The starting design is a 118-residue nanobody modelled against a flavin reductase from Micromonospora, possibly a single domain of that protein. All structures and binding outcomes here come from computation, and none has been measured. Residues are numbered sequentially along each chain, not by an antibody scheme.

Target sequence: MTDGAERPGVRADEHAPTTPGWNCGSCGEEWPCATKRGRLLAEYGGDRAMLSVYLGSCLAAATEDLRTAPVMSLQDRFIGWIPRRR

Starting nanobody: QVQLQESGGGLVQAGGSLRLSCAASGYAVSDLGVGWYRQAPGKEREFVAAIWRDGRTLYADSVKGRFTISRDNAKNTVYLQMNSLKPEDTAVYYCAAVIPPVSPERYWGQGTQVTVSS

The two are predicted to dock like this:
Amino acid sequence: MTDGAERPGVRADEHAPTTPGWNCGSCGEEWPCATKRGRLLAEYGGDRAMLSVYLGSCLAAATEDLRTAPVMSLQDRFIGWIPRRR
Amino acid sequence: QVQLQESGGGLVQAGGSLRLSCAASGYAVSDLGVGWYRQAPGKEREFVAAIWRDGRTLYADSVKGRFTISRDNAKNTVYLQMNSLKPEDTAVYYCAAVIPPVSPERYWGQGTQVTVSS
Repeated sequence: MTDGAERPGVRADEHAPTTPGWNCGSCGEEWPCATKRGRLLAEYGGDRAMLSVYLGSCLAAATEDLRTAPVMSLQDRFIGWIPRRR
Repeated sequence: QVQLQESGGGLVQAGGSLRLSCAASGYAVSDLGVGWYRQAPGKEREFVAAIWRDGRTLYADSVKGRFTISRDNAKNTVYLQMNSLKPEDTAVYYCAAVIPPVSPERYWGQGTQVTVSS
């Protein structure tokens, strides 16, 4: 009972994005924030392709919401920070 | 929630072809990022191919030029066309979907077996 009360939607420490503004719901920075980036890398480990699937899908949605942002800026923000396989 | 059902696996001779299907329900596939993964016995699951919401694609080096991912929004299905199959392509193939921006949680299908004999 009490454990479920903390999180009726977005969890306070999840660092999940708000929409349509795409700011971090926990810290208020542009999403993905530094905390979320670190957690995503830790969760996915060396599986950069899987991380790109998630963030690329977020980028597609964000491009529709943030129509005034340059596409290259959004690509860098969502995807460009991910270490790439060579 | 989104549910994924893979189909199209089977036994095929080396050099042959198969087309896998990943049928989505609960969400329009056009709102998803979808990937194919495979896992051979005793090995780690590995990425095969993905298609983003905007239609861009990515392939593992080991399958480039042989496999093609595509999407049919009317059928709510993602396909993996596998050509020039090799015995090392033998694995259980899984599709996975993410639902931006809800969470990084990946929703997996049950898998379909592909066996390539020489």

The nanobody sits against a largely helical surface. In CDR3, Val98 packs against target Tyr54, Pro100 against Ser57, Pro101 against Trp22 and Arg106 against Tyr44, while Pro104 touches Leu40 and Tyr54 and hydrogen-bonds through its backbone to Tyr44. In CDR2, Trp52 rests on target Ser52 and Gly56, and Leu58 on Ala49. Framework residues Tyr37 and Phe47 meet target Met50 and Ala49, respectively.

## Trial 1: R106N

R106N is predicted to impair binding severely. Arg106 lies against target Tyr44, whereas the asparagine variant cannot be placed with confidence. A short, neutral side chain may be a poor substitute beside this ring and the acidic target residues Glu43 and Asp47.

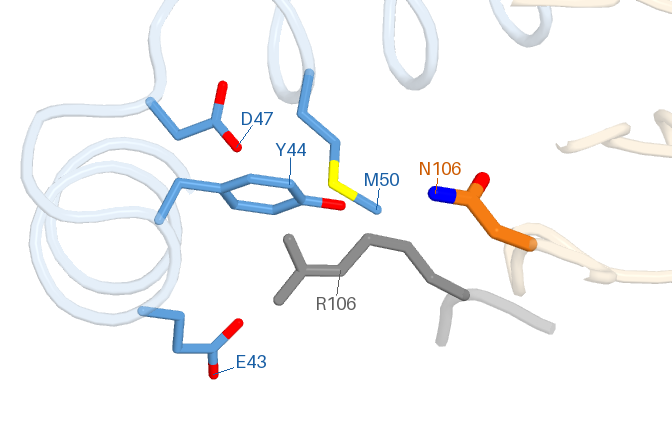
R106N near target Glu43, Tyr44 and Asp47, with the old side chain in gray, the new one in orange and target residues in blue. In every panel, a dashed line is a polar contact in that particular model; some don't hold up in repeat predictions, and the text doesn't count them.

## Trial 2: P104V

P104V is predicted to improve binding. Valine keeps the backbone hydrogen bond to target Tyr44 and the packing on Leu40, and trades Tyr54 for Lys36, Arg39 and Glu43. Its branched side chain probably suits the nonpolar stems of these charged residues. Elsewhere in CDR3, Pro101 moves from target Trp22 to Trp31, Pro100 leaves Ser57, and the Val102 backbone bonds to Lys36. This variant becomes the parent sequence.

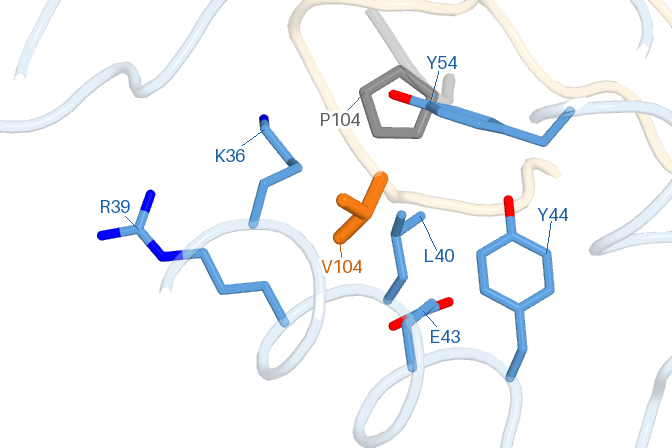
P104V among target Lys36, Arg39, Leu40, Glu43 and Tyr44.

## Trial 3: G33L

With G33L in CDR1, the design ranks lower. Glycine only grazes target Met50 and Val53, while leucine packs against Val53, Tyr54 and Ser57. However, binder Trp52 loses target Ser52, and Val98 loses Tyr44 and Met50, suggesting that the added bulk unseats its neighbours.

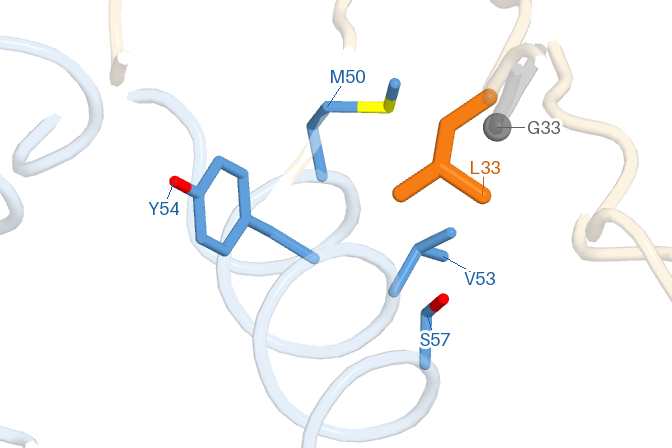
G33L beside target Met50, Val53, Tyr54 and Ser57.

## Trial 4: S103W

S103W is predicted to destabilize the complex greatly. Ser103 hydrogen-bonds through its backbone to target Tyr54, and with tryptophan no reliable pose emerges. There may be no room for an indole ring where the loop runs so close to the target.

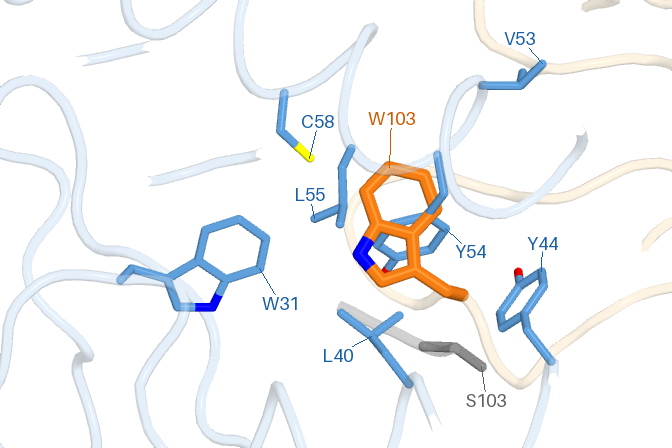
S103W overlaid on the parent pose, near target Trp31, Leu40 and Tyr54.

## Trial 5: D54E+P101S+R106S

D54E+P101S+R106S is predicted to bind far worse, and its placement is uncertain. In the parent sequence, Asp54 skims target Ala60, Pro101 packs on Pro17 and Trp31, and Arg106 lies on Tyr44 with salt bridges to Glu43 and Asp47. Serine cannot form those bridges, a plausible cost, although the three mutations cannot be separated.

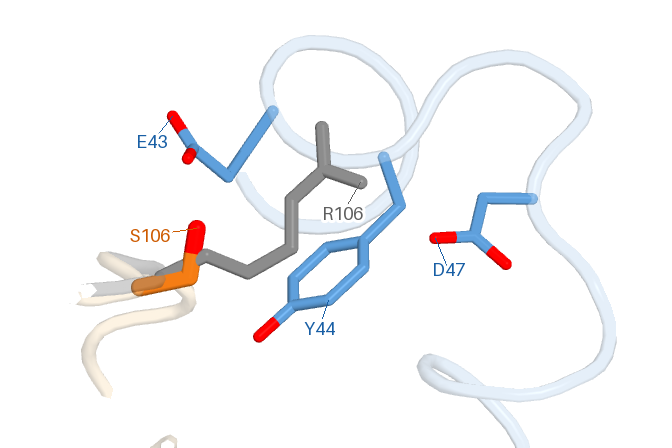
R106S overlaid on the parent pose, near target Glu43, Tyr44 and Asp47.

## Trial 6: P101G

P101G is predicted to boost binding. Glycine gives up proline's packing on target Pro17 and Trp31 but keeps the backbone hydrogen bond to Tyr54. Binder Pro100 regains target Ser57, while Val102 loses its bond to Lys36. Removing the ring may let the loop settle more closely. The mutation joins P104V in the parent sequence.

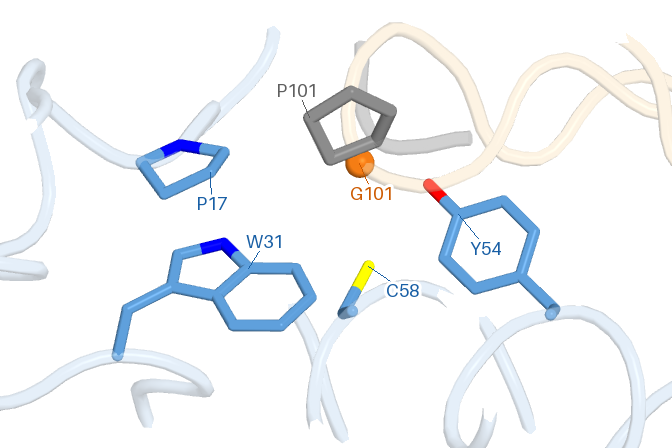
P101G beside target Pro17, Trp31 and Tyr54.

## Trial 7: R53L+L58F+V98I

R53L+L58F+V98I is predicted to diminish binding. Leu53 still packs on target Ser57 but lacks arginine's hydrogen bond to that residue's backbone. Phe58 touches Ala49 as leucine does, and Ile98 adds Val53 to its contacts with the target. The missing hydrogen bond is a possible cause, though it is not isolated here.

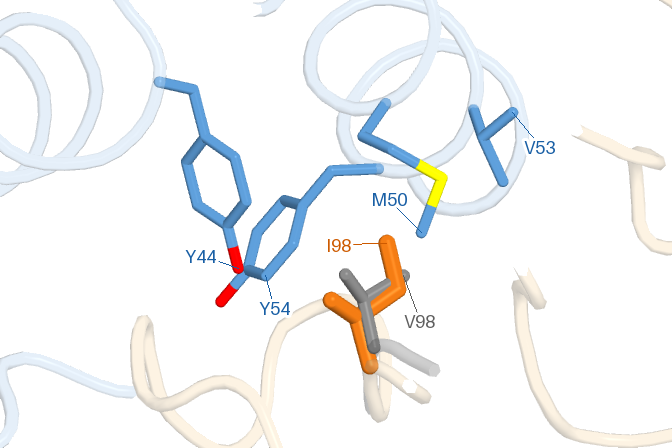
V98I against target Tyr44, Met50, Val53 and Tyr54.

## Trial 8: S103Y+V104S+R106K

The combination S103Y+V104S+R106K ranks far lower and yields no dependable pose. Tyrosine puts a large ring where Ser103 approaches target Tyr54, serine removes the nonpolar group that Val104 sets against Leu40, and lysine shortens the basic side chain facing Glu43 and Asp47. Any of these could contribute.

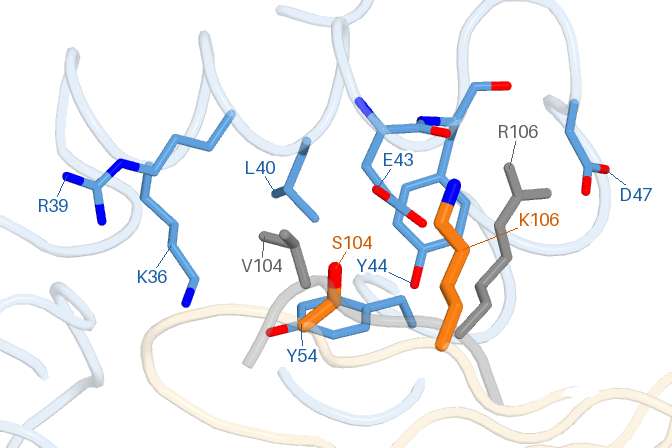
V104S and R106K overlaid on the parent pose, near target Leu40, Glu43, Tyr44 and Asp47.

## Trial 9: G101L

G101L is predicted to impair binding sharply. Leucine keeps the backbone bond to target Tyr54 and adds packing on Pro17, Trp22 and Cys58. Meanwhile, binder Arg53 loses its hydrogen bond to the target Ser57 backbone, and Val104 loses Arg39. Filling this space appears to disturb the fit elsewhere.

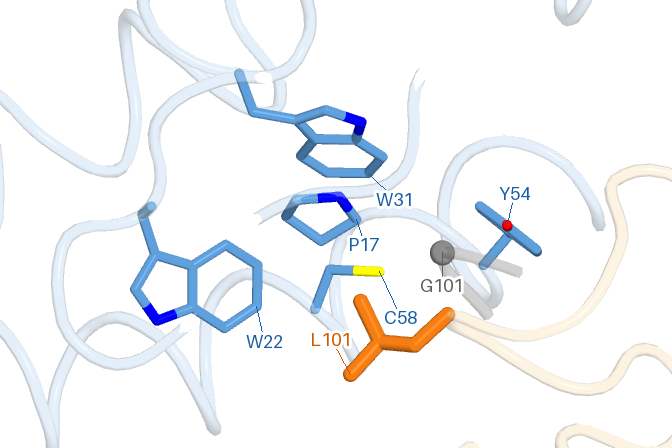
G101L near target Pro17, Trp22, Tyr54 and Cys58.

## Trial 10: W52F+E105D+R106K

W52F+E105D+R106K is predicted to stabilize the complex. Phe52 covers target Ser52, Val53 and Gly56 as tryptophan does, and Asp105 stays peripheral, no longer brushing Glu43. Lys106 retains target Tyr44 and the Asp47 salt bridge but lets go of Glu43.

CDR2 gains contacts: the Arg53 backbone bonds to target Ser57, Asp54 packs on Ala60, and Arg56 bonds to the Gly56 backbone. The smaller ring may allow a closer approach, but no single mutation can be credited. All three enter the parent sequence.

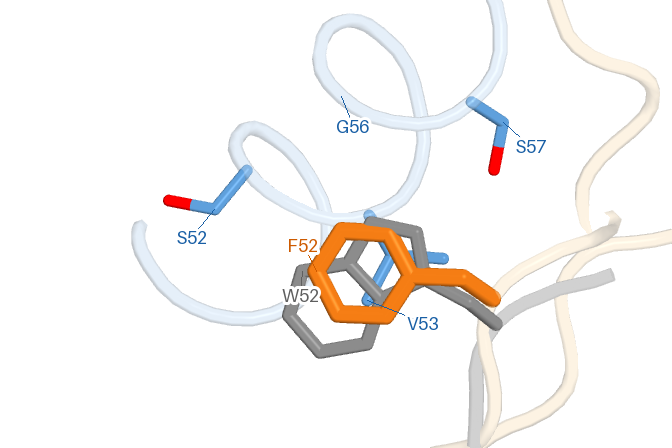
W52F over target Ser52, Val53 and Gly56.

## Trial 11: V98I

V98I alone is predicted to leave binding essentially unchanged. Isoleucine keeps target Tyr44, Met50 and Tyr54 and adds Val53, while binder Asp54 loses Ala60. Valine is retained. The result hints that the cost in trial 7 comes from R53L or L58F, although the parent sequence differs.

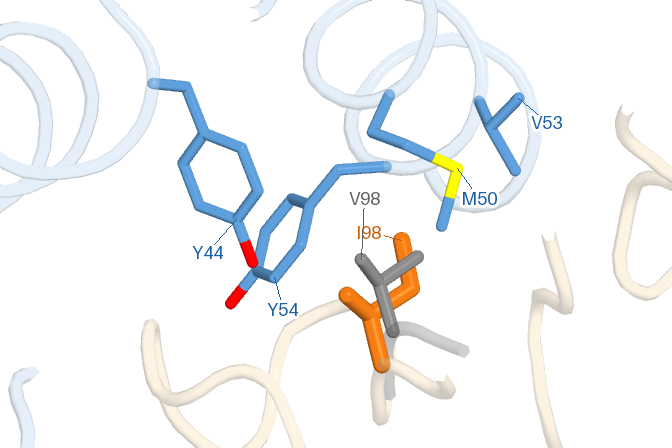
V98I among target Tyr44, Met50, Val53 and Tyr54.

## Trial 12: G101K

The G101K variant is predicted to bind much worse. Glycine's backbone now bonds to both target Lys36 and Tyr54, whereas lysine keeps only the Tyr54 bond and packs on Pro17 and Trp22. Binder Arg53 loses its packing and side-chain bond at target Ser57, and Pro100 leaves Tyr54. As with leucine, bulk is the likely problem.

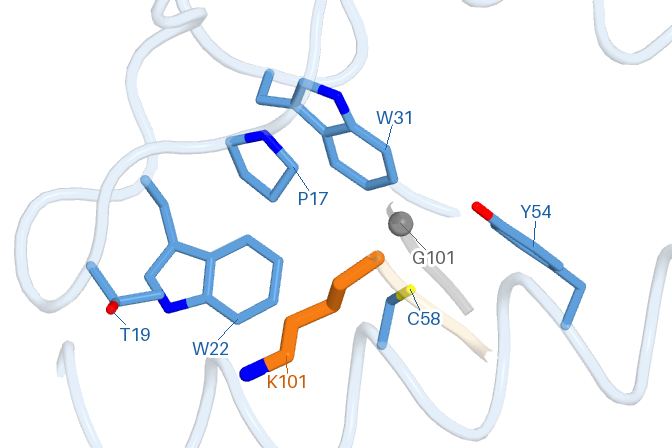
G101K near target Pro17, Trp22 and Tyr54.

## Trial 13: R53Y

R53Y ranks lower than the parent sequence. Tyrosine preserves its own backbone bond and packing with target Ser57 and also reaches Ala61, but arginine's side-chain bond to the Ser57 backbone disappears. That polar contact seems to be worth more than the extra packing.

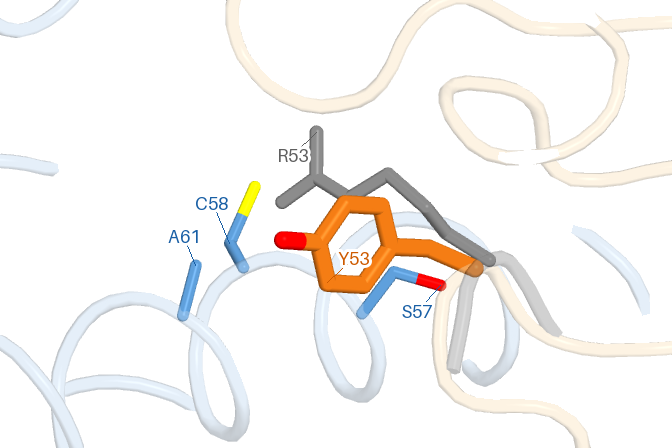
R53Y beside target Ser57 and Ala61.

## Trial 14: P100W

P100W is predicted to diminish binding substantially. Tryptophan extends proline's contacts with target Tyr54 and Ser57 to Cys58 and Ala61, and the Val102 backbone gains a bond to Lys36. However, binder Arg53 loses its bond to the Ser57 backbone, and Asp105 comes close to the like-charged target Glu43. The large ring probably displaces both loops.

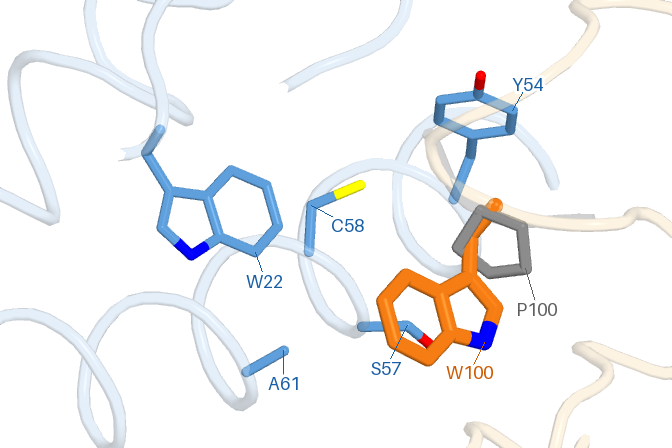
P100W against target Tyr54, Ser57, Cys58 and Ala61.

## Trial 15: G33F+G35F+G101W

G33F+G35F+G101W is predicted to destabilize the complex markedly. Three glycines become aromatic: Phe33 meets target Tyr54, Ser57 and Cys58, Phe35 meets Met50, and Trp101 spreads across Pro17, Trp22, Trp31, Cys58 and Ala61 without glycine's backbone bonds. The nanobody shifts, and framework Tyr37 loses target Asp47 and Met50. The combined volume seems too great for the original pose.

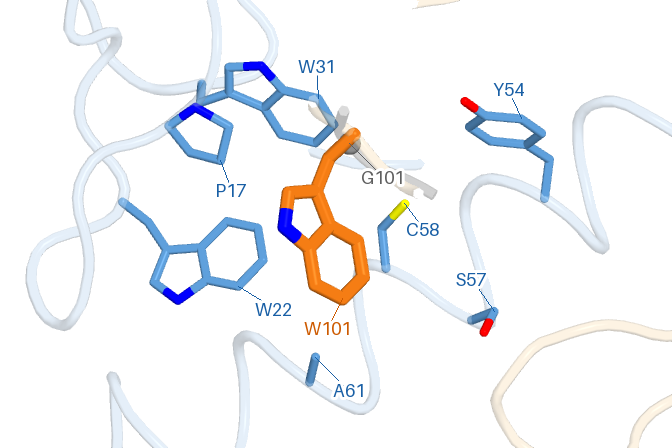
G101W among target Pro17, Trp22, Trp31, Cys58 and Ala61.

## Trial 16: G101P+V102I+K106P

With G101P+V102I+K106P, the design ranks far lower and has no trustworthy pose. Val102 makes only glancing contact in the parent sequence, but Gly101 bonds to target Lys36 and Tyr54, and Lys106 pairs with Asp47. Two prolines restrict the backbone and one removes that charge, either of which could matter.

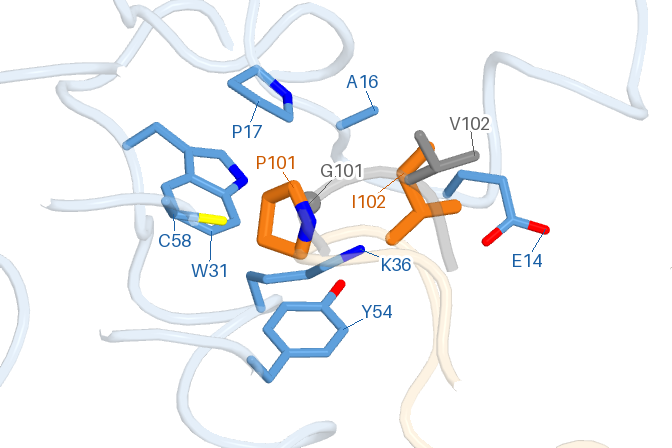
G101P and V102I overlaid on the parent pose, near target Ala16, Pro17, Lys36 and Tyr54.

## Trial 17: L58I

L58I ranks about level with the parent sequence. Isoleucine keeps leucine's contact with target Ala49 and adds Val53. Either aliphatic shape appears to suit this nonpolar spot, and leucine stays.

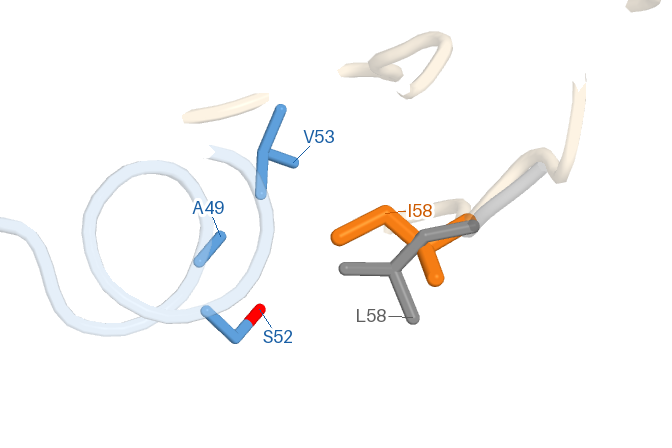
L58I beside target Ala49 and Val53.

## Trial 18: G101P

Restoring proline through G101P is predicted to impair binding. Packing on target Pro17 and Trp31 returns, and the backbone bond to Lys36 passes from position 101 to Val102. Binder Pro100 loses target Ser57, and Arg53 loses its bond to the Ser57 backbone. This agrees with trial 6 and suggests that even a compact ring hinders seating.

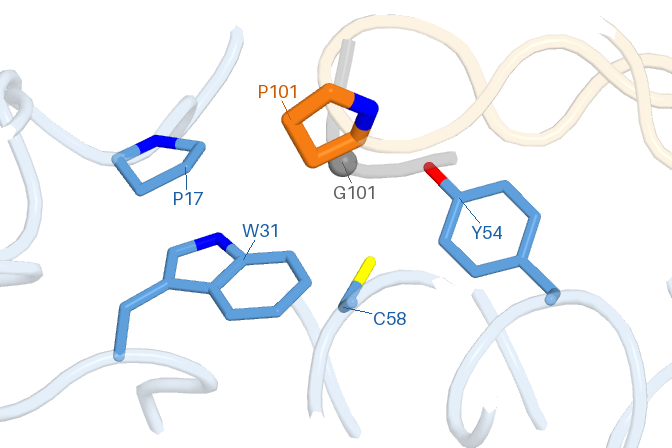
G101P near target Pro17, Trp31 and Tyr54.

## Trial 19: G101I

G101I is predicted to bind far worse. Isoleucine touches target Pro17 and Trp22 but forfeits the backbone bonds to Lys36 and Tyr54. Binder Arg53 again loses its packing and side-chain bond at target Ser57, consistent with crowding at position 101.

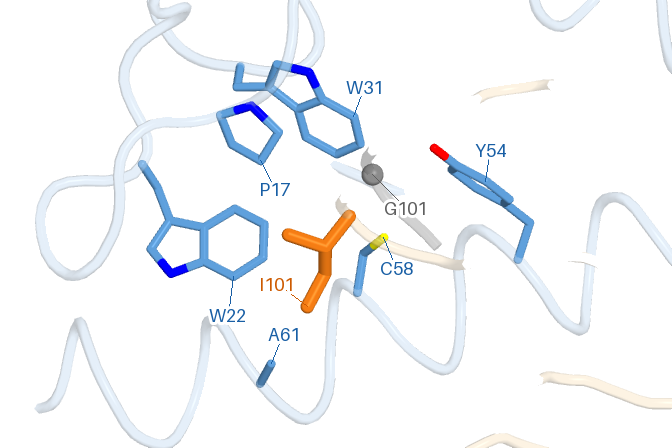
G101I near target Pro17, Trp22 and Tyr54.

## Final design and target preferences

The best design, from trial 10, carries W52F+P101G+P104V+E105D+R106K. It ranks far higher than the starting nanobody, and its interface is predicted with confidence.

Final nanobody: QVQLQESGGGLVQAGGSLRLSCAASGYAVSDLGVGWYRQAPGKEREFVAAIFRDGRTLYADSVKGRFTISRDNAKNTVYLQMNSLKPEDTAVYYCAAVIPGVSVDKYWGQGTQVTVSS

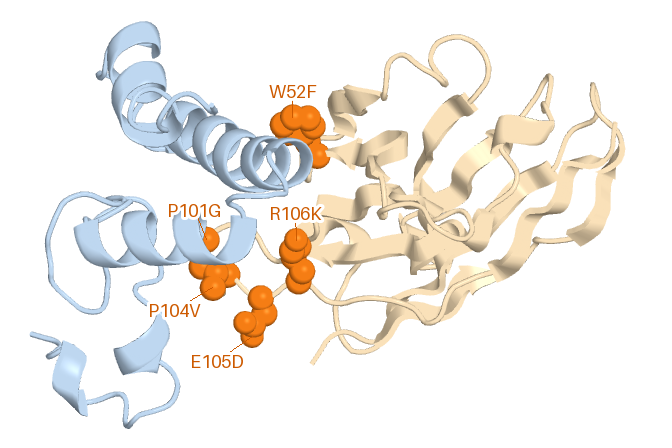
The final complex, with the target in pale blue, the binder in pale orange and side chains that differ from the start as orange spheres.

In CDR3, the predictions favor a compact loop whose backbone bonds to target Lys36, Tyr44 and Tyr54. This means proline at 100, glycine at 101 and serine at 103, with valine at 104 against target Leu40 and its charged neighbours. Position 98 accepts valine or isoleucine, and 106 suits a long, basic side chain that lies on target Tyr44 and reaches Asp47.

In CDR2, they favor an aromatic ring at 52 over target Val53 and Gly56, arginine at 53 to bond with the Ser57 backbone, and leucine or isoleucine at 58. Framework Tyr37 and Phe47 complete the interface around target Asp47, Ala49 and Met50.

The predictions disfavor added bulk at binder positions 33, 100, 101 and 103, and the loss of the basic side chain at 53 or 106. Extra packing on this target repeatedly fails to pay when it costs existing contacts, particularly the hydrogen bond from binder Arg53 to target Ser57.